# Tuning a minibinder against a bacterial porin

The target is a porin from Gammaproteobacteria, possibly one domain of it: MQHTKITSLPGLVLMTGALASFNAMAEEAVNSEQDDGAKSVAKEEVVETKYGGSLSLGYQTNIYHPDDHRSKRALNWNARFSATEGKLTTFITTGAYRALEDRTGDFFTDTAIGLSYSSIGKFGETGNVGISGQLTVPTSETSRKQNLNTALRLALPISLKVSDVNLSVSPRLRKNFHSYKTAGGSSLSEWIYSISAGGSYSMGDFSISASVLGGNSISYQGTRRSSFTYAGSLSGSYRATDYLSLSLSASSSGVYTDAERGTLGNIDLFDSENATYVATATFSF

The starting design is a 66-residue minibinder: MAYFIEKLDDDVYREYYENGFQVLVIPKDGKVRYYLESPGGMSPASDDYDDIMLSLDVFIDNYESR

A model of the two together, with the target as the first chain:
Amino acid sequence: MQHTKITSLPGLVLMTGALASFNAMAEEAVNSEQDDGAKSVAKEEVVETKYGGSLSLGYQTNIYHPDDHRSKRALNWNARFSATEGKLTTFITTGAYRALEDRTGDFFTDTAIGLSYSSIGKFGETGNVGISGQLTVPTSETSRKQNLNTALRLALPISLKVSDVNLSVSPRLRKNFHSYKTAGGSSLSEWIYSISAGGSYSMGDFSISASVLGGNSISYQGTRRSSFTYAGSLSGSYRATDYLSLSLSASSSGVYTDAERGTLGNIDLFDSENATYVATATFSF
Amino acid sequence: MAYFIEKLDDDVYREYYENGFQVLVIPKDGKVRYYLESPGGMSPASDDYDDIMLSLDVFIDNYESR
């Protein structure tokens, strides 16, 4: 007898009062606060809240034949819901992952709830600096078992358009708040910091993008390894309809452990042996 | 900590984590090499287990905050 109340499911539905963007999109797409009539009353009682969201489903594979131990096939999904008023966006994201070539089951990610402000400053003709913050709800099994209470994450997305190329750089900093500083004999990370940078170019309904990521973490004991984590990605996408896009991406990642002799060491952003390919369908509303 | 370890071959193992991560352990040149499999397609490899586990934090943070 599982006496678990249905409070989590009805609570999730009731929680969608401000996050009811999916229901609104499914029933009406009634962002009519932006219609012609609203323009004449913009200064009075008009609250122009726009709801949005996306659901993506990804299929992941690498180059190894199914007979190779290194072969990997996986599915993932990610959902995002948002409400935007002016420059301020409130959002919630969550997702899950399933490995197809081994033990099955859905492994949920943590859930993030956050705020972003689209511009805190501009530079040049097209430069923009935004800011965002989010809190983590520990909905993943790992976070629950590690006794993660929450995390606070800040990001500073910087963007610039040069000709038809959109460039971006986003430094990020996250602080974890665990009940304990270790789990299973291993130190837990207190801080996670990273930077991403990328560029994209669009031609009609097609776009191509590339990005890099680098980062590290610091334990509650203050221990930081001399290594850092890196990744590179190349992606192409196609907007099939107004609400559906399809993409293919290739990525490679590694851990840099030696910065000897005036070089970047052995960073390999295009290591085909560790390359992963993802095909994604994203529904947006 | 892995909740299940599967032997795939002589000295080849896969560790399963409850959040769906996996670590493949393969012998190479008298040592072992670790391959991390994570959501979102980031699959680094290293000869140092602790380094690969620390990289997981960065990849998961990036994946969950997209």

None of these binders was made or assayed, so all structures and binding outcomes are predictions.

## The sheet and the helix

The binder mutant L8D/E37A ranks about level with the starting design, which remains the current lead. On the first strand, D8 hydrogen-bonds to target H69, where leucine had packed. On the fourth, A37 still touches target K72 but gives up the salt bridge. The binder shifts, and the bridge appears dispensable in this setting.

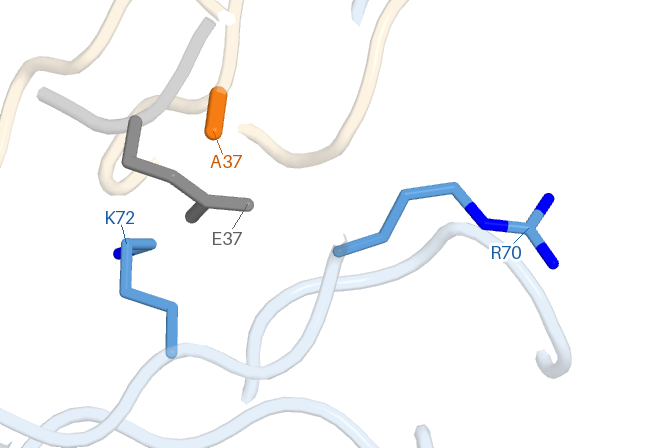
Binder substitution E37A beside target R70 and K72, with the old side chain in gray, the new one in orange and target residues in blue. Here and below, any dashes link polar atoms that lie close in one sampled model; the discussion ignores those that don't recur across predictions.

With N19Y/V58S/D61W, predicted binding is far weaker. In the current lead, helix residue V58 rests against target G215, N216 and T229, while D61 forms salt bridges with target R153 and R174. Binder N19 only grazes the surface. The mutant cannot be placed reliably, perhaps because it gives up both a nonpolar contact and a complementary charge.

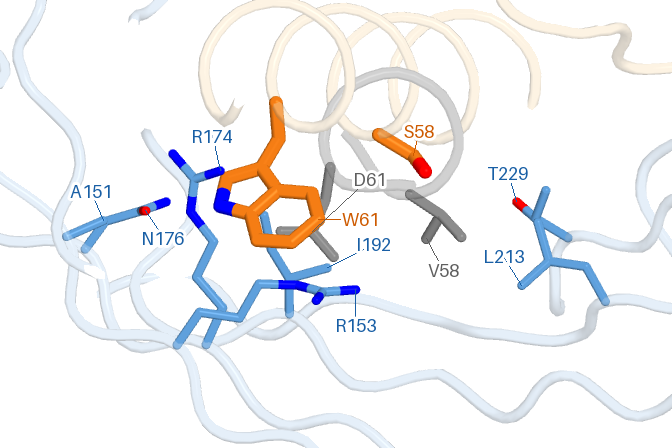
D61W and V58S overlaid on the earlier pose, near target R153, R174, I192 and T229.

S43A/D57E leaves the ranking essentially unchanged and is not kept. Binder loop position 43 loses its hydrogen bonds to target S253 and T276. The longer E57 keeps a bond to target S189 and reaches S217 as well, so gains and losses may cancel in the shifted pose.

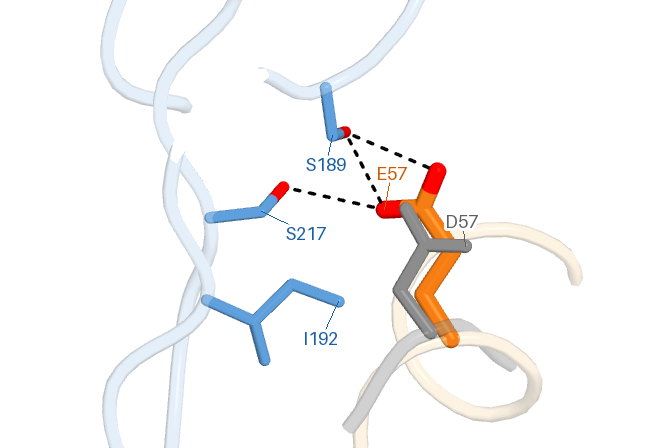
D57E with target S189, I192 and S217.

## The second strand and its loop

E18K/S43N/D57S ranks higher and becomes the current lead. Binder E18 had a salt bridge to target K145 but sat close to the negative E141. K18 instead pairs with target D110 and hydrogen-bonds to T142 and S143, although the positive R174 is nearby. Binder N43 and S57 preserve their predecessors' contacts. That makes the charge reversal a plausible source of the gain, though it is not tested alone.

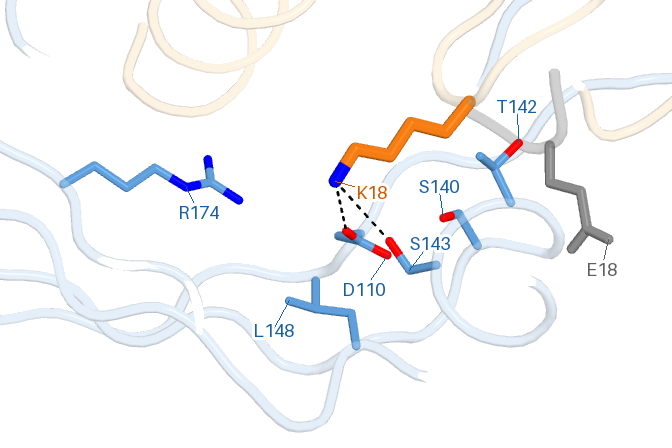
E18K near target D110, T142, S143 and R174, with the old binder overlaid on the new pose.

Adding N19D makes predicted binding stronger, and the substitution is carried forward. Like the asparagine, this loop aspartate lies against target T109, but it adds a hydrogen bond to the backbone of target D110. That bond, along with adjustments elsewhere, may outweigh the cost of bringing two negative charges together.

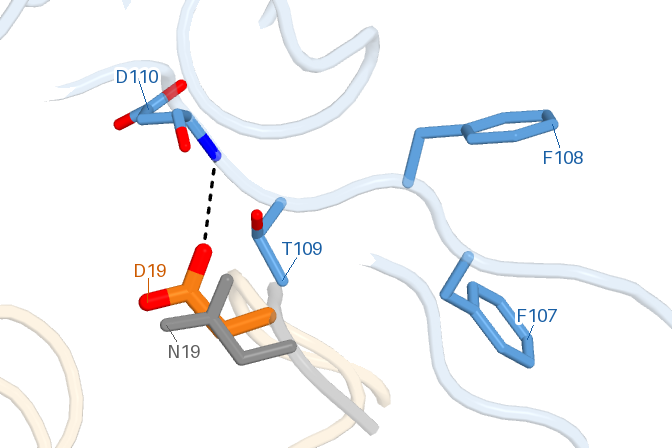
N19D beside target F107, F108, T109 and D110.

## The helix face and the loop before it

L24K/V58A/D61E is far inferior by the score. No dependable pose emerges, so only the old contacts offer clues. Binder L24 lay against target H69 and R70, where a lysine could be repelled. Alanine would fill less of the valine's space, and glutamate, though still negative, may be too long to meet target R153 and R174 as aspartate does.

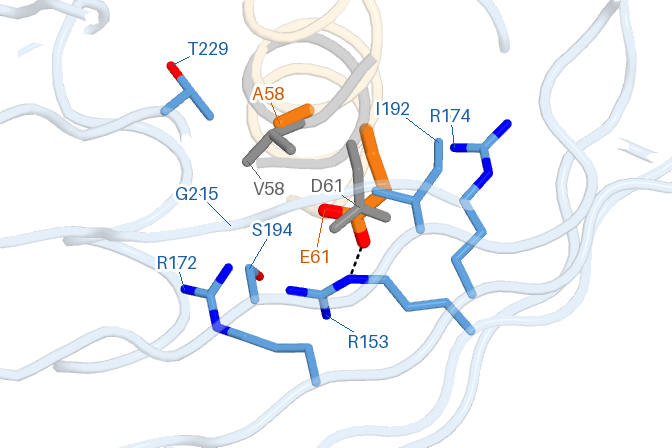
D61E and V58A with target R153, R174, I192, G215 and T229.

R14H/P44E/S55N ranks far below the current lead. Binder position 14 exchanges a hydrogen bond to the backbone of target H69 for one to R103. Replacing the rigid loop proline loses its packing against target S253, while N55 retains a hydrogen bond to target T229. Binder G41, D48 and D51 also lose polar contacts, suggesting a disturbance across the loop and the start of the helix.

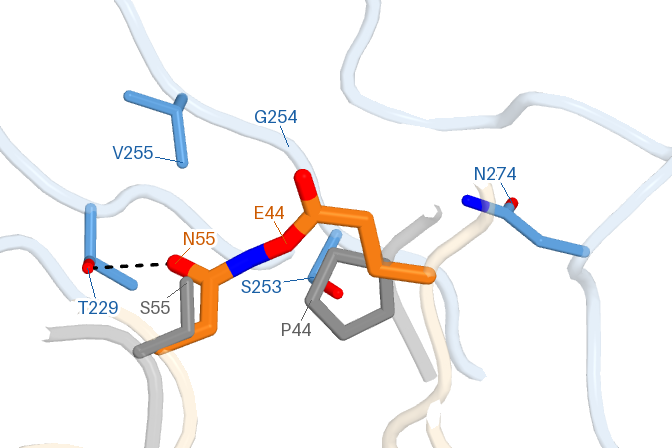
S55N and P44E near target T229, S253, G254 and V255.

For N43A/V58L, predicted binding is much weaker. Binder A43 keeps a backbone hydrogen bond to target S253 but loses the side-chain bond to T276. L58 still meets target G215 and T229, but leaves N216 as the binder shifts. Since alanine at 43 was tolerated in an earlier mutant, the bulkier leucine is the likelier cause, although the backgrounds differ.

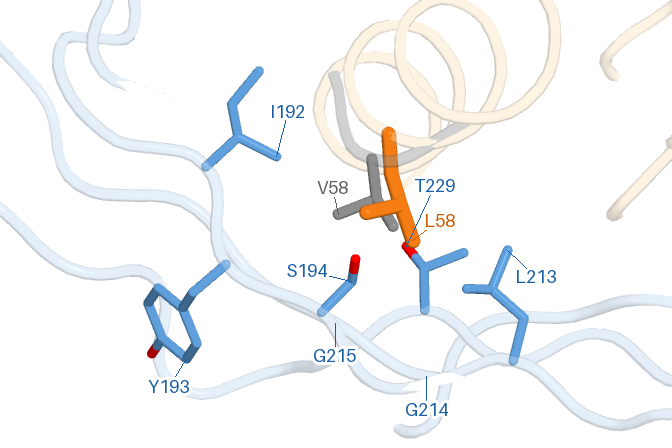
V58L among target I192, S194, L213, G215 and T229.

The mutant E37A/E64L ranks far lower, with no trustworthy placement on the target. It removes two salt bridges, from binder E37 to target K72 and from binder E64 to target R174. E37A was tolerated alongside L8D, so suspicion falls on putting a leucine into the charged surroundings of position 64, or on losing both bridges together.

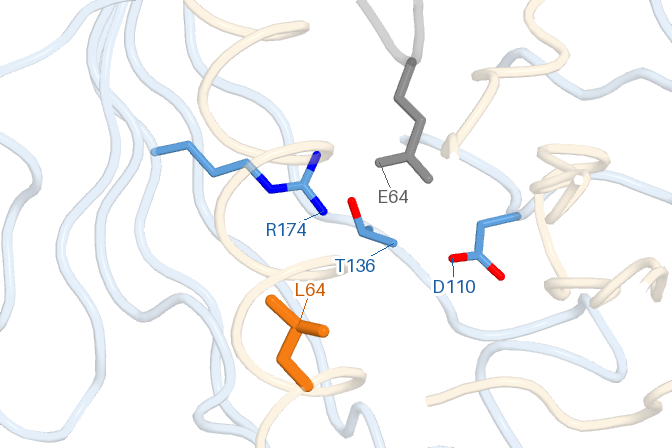
E64L overlaid on the earlier pose, beside target D110, T136 and R174.

By the score, P39I/L54F is greatly inferior. Binder I39 maintains contact with target Y97 but lacks the proline's backbone hydrogen bond to Q60. On the helix, L54 fitted against target N216, S217 and F228, whereas phenylalanine lies against T223, R224 and R225. The ring may be too large for the original site, and the loop may depend on proline's stiffness.

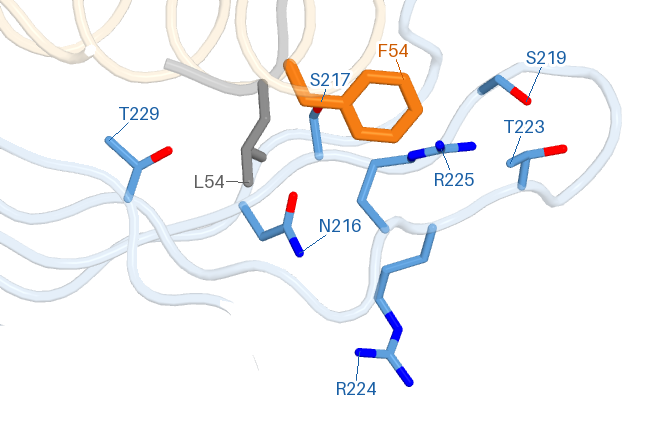
L54F with target N216, S217, T223, R224 and R225.

## The sheet against the target's loops

V12T/E37Q is superior by the score and takes over as the current lead. Threonine, similar in shape to valine, stays against target H69. Glutamine gives up the salt bridge to target K72 but keeps the packing and adds a hydrogen bond to the backbone of R70. Its amide can donate such a bond, which a charged glutamate cannot. Binder D9 also gains a hydrogen bond to target H69, and either substitution could contribute.

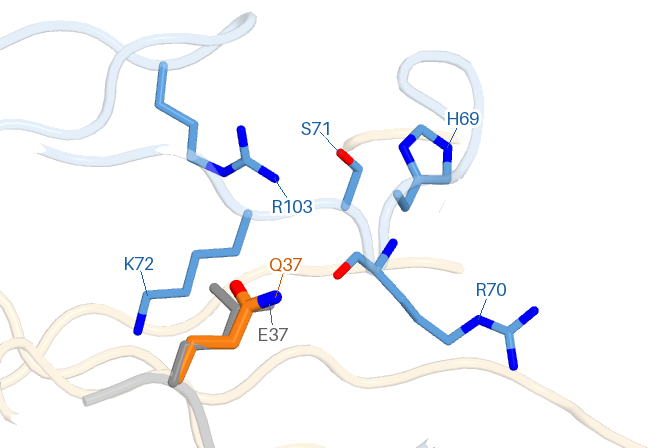
E37Q beside target H69, R70, S71 and K72.

Predicted binding weakens with Y3E/S38A. Binder Y3 rested on target T142 and K145; glutamate hydrogen-bonds to both but brings its charge close to target E141. Meanwhile, binder position 38 loses backbone hydrogen bonds to target Q60 and K72. Repulsion, a loosened loop or both could explain the decline.

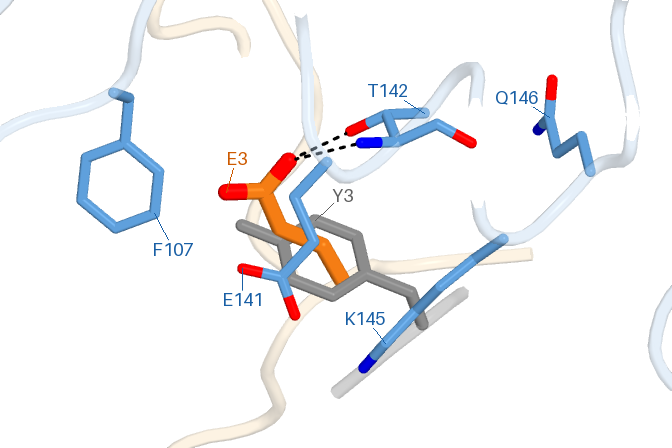
Y3E near target F107, E141, T142 and K145.

Q37E/S38Q/V58H ranks much lower than the current lead. Its pose is too uncertain to read contacts from. It reverses the glutamine substitution at 37, enlarges a loop residue whose backbone bonded to the target, and puts a polar ring where valine met target G215. Any of these could contribute, though the result matches those of the other mutants that alter V58.

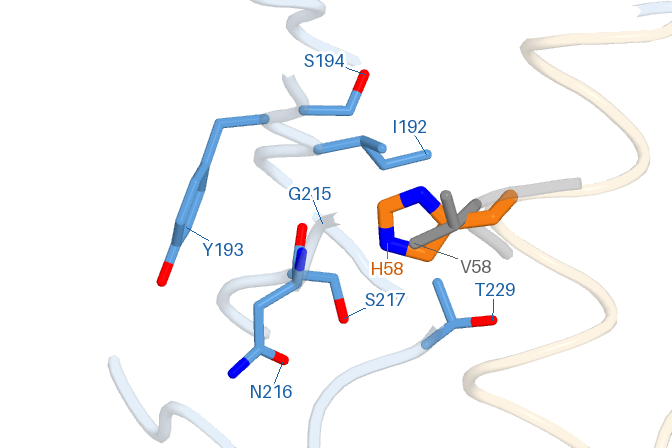
V58H among target I192, G215, N216 and T229.

On its own, D9P is inferior by the score. Proline touches target H69 but cannot reproduce the aspartate's hydrogen bond. It also tends to distort strands, which might explain why binder L24 loses contact with the same histidine.

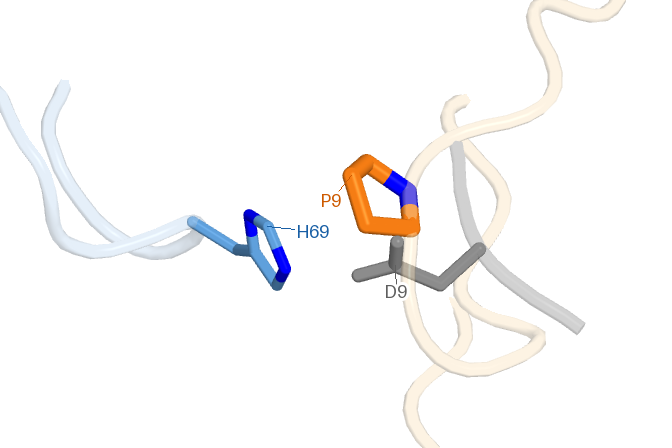
D9P beside target H69.

## Along the helix

S55T/F59L/S65R gives far weaker predicted binding. Binder T55 preserves the hydrogen bond to target T229. F59 had spanned target L213, T229, A231 and S253, and the smaller leucine reaches only T229. R65 loses the serine's hydrogen bond to target R153 and sets one arginine against another. Reduced packing and the change at the helix's end are both plausible causes.

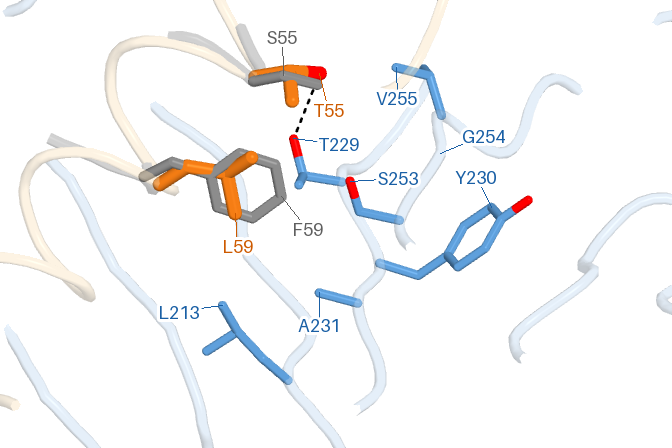
F59L and S55T with target L213, T229, A231 and S253.

## The whole interface

The best design carries V12T/E18K/N19D/E37Q/S43N/D57S and ranks far higher than the start, with a confidently predicted interface.

Its sequence is: MAYFIEKLDDDTYREYYKDGFQVLVIPKDGKVRYYLQSPGGMNPASDDYDDIMLSLSVFIDNYESR

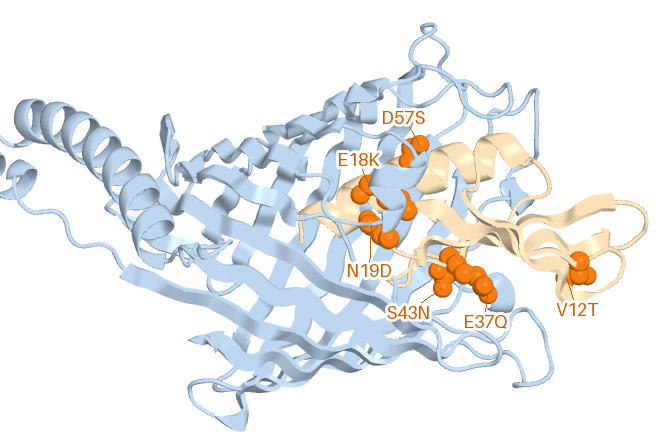
The final complex, with the target in pale blue, the binder in pale orange and side chains that differ from the start as orange spheres.

The predictions favor a helix with closely fitted nonpolar side chains: binder L54, V58 and F59 cover the target strands around L213, G215, N216 and T229. Every mutant replacing V58, whether with a smaller or larger residue, ranks far lower, although none changes it alone. Acidic residues flank this patch, with binder D61 and E64 meeting the target's R153/R174 pair, and binder D48, D50 and D51 meeting target R225.

On and beside the sheet, the favored combination has lysine at 18 facing target D110, aspartate at 19 beside target T109, and binder D9, T12 and Q37 along the target's H69–K72 loop. Of the retained substitutions, only N19D is shown to help by itself. The binder loop from 38 to 44 supplies backbone hydrogen bonds, which its serine, glycine and prolines probably help to position.

The predictions argue against proline at 9 and, less directly, against resizing the helix's nonpolar residues, replacing D61 or E64, removing the loop prolines, or placing an acid beside target E141.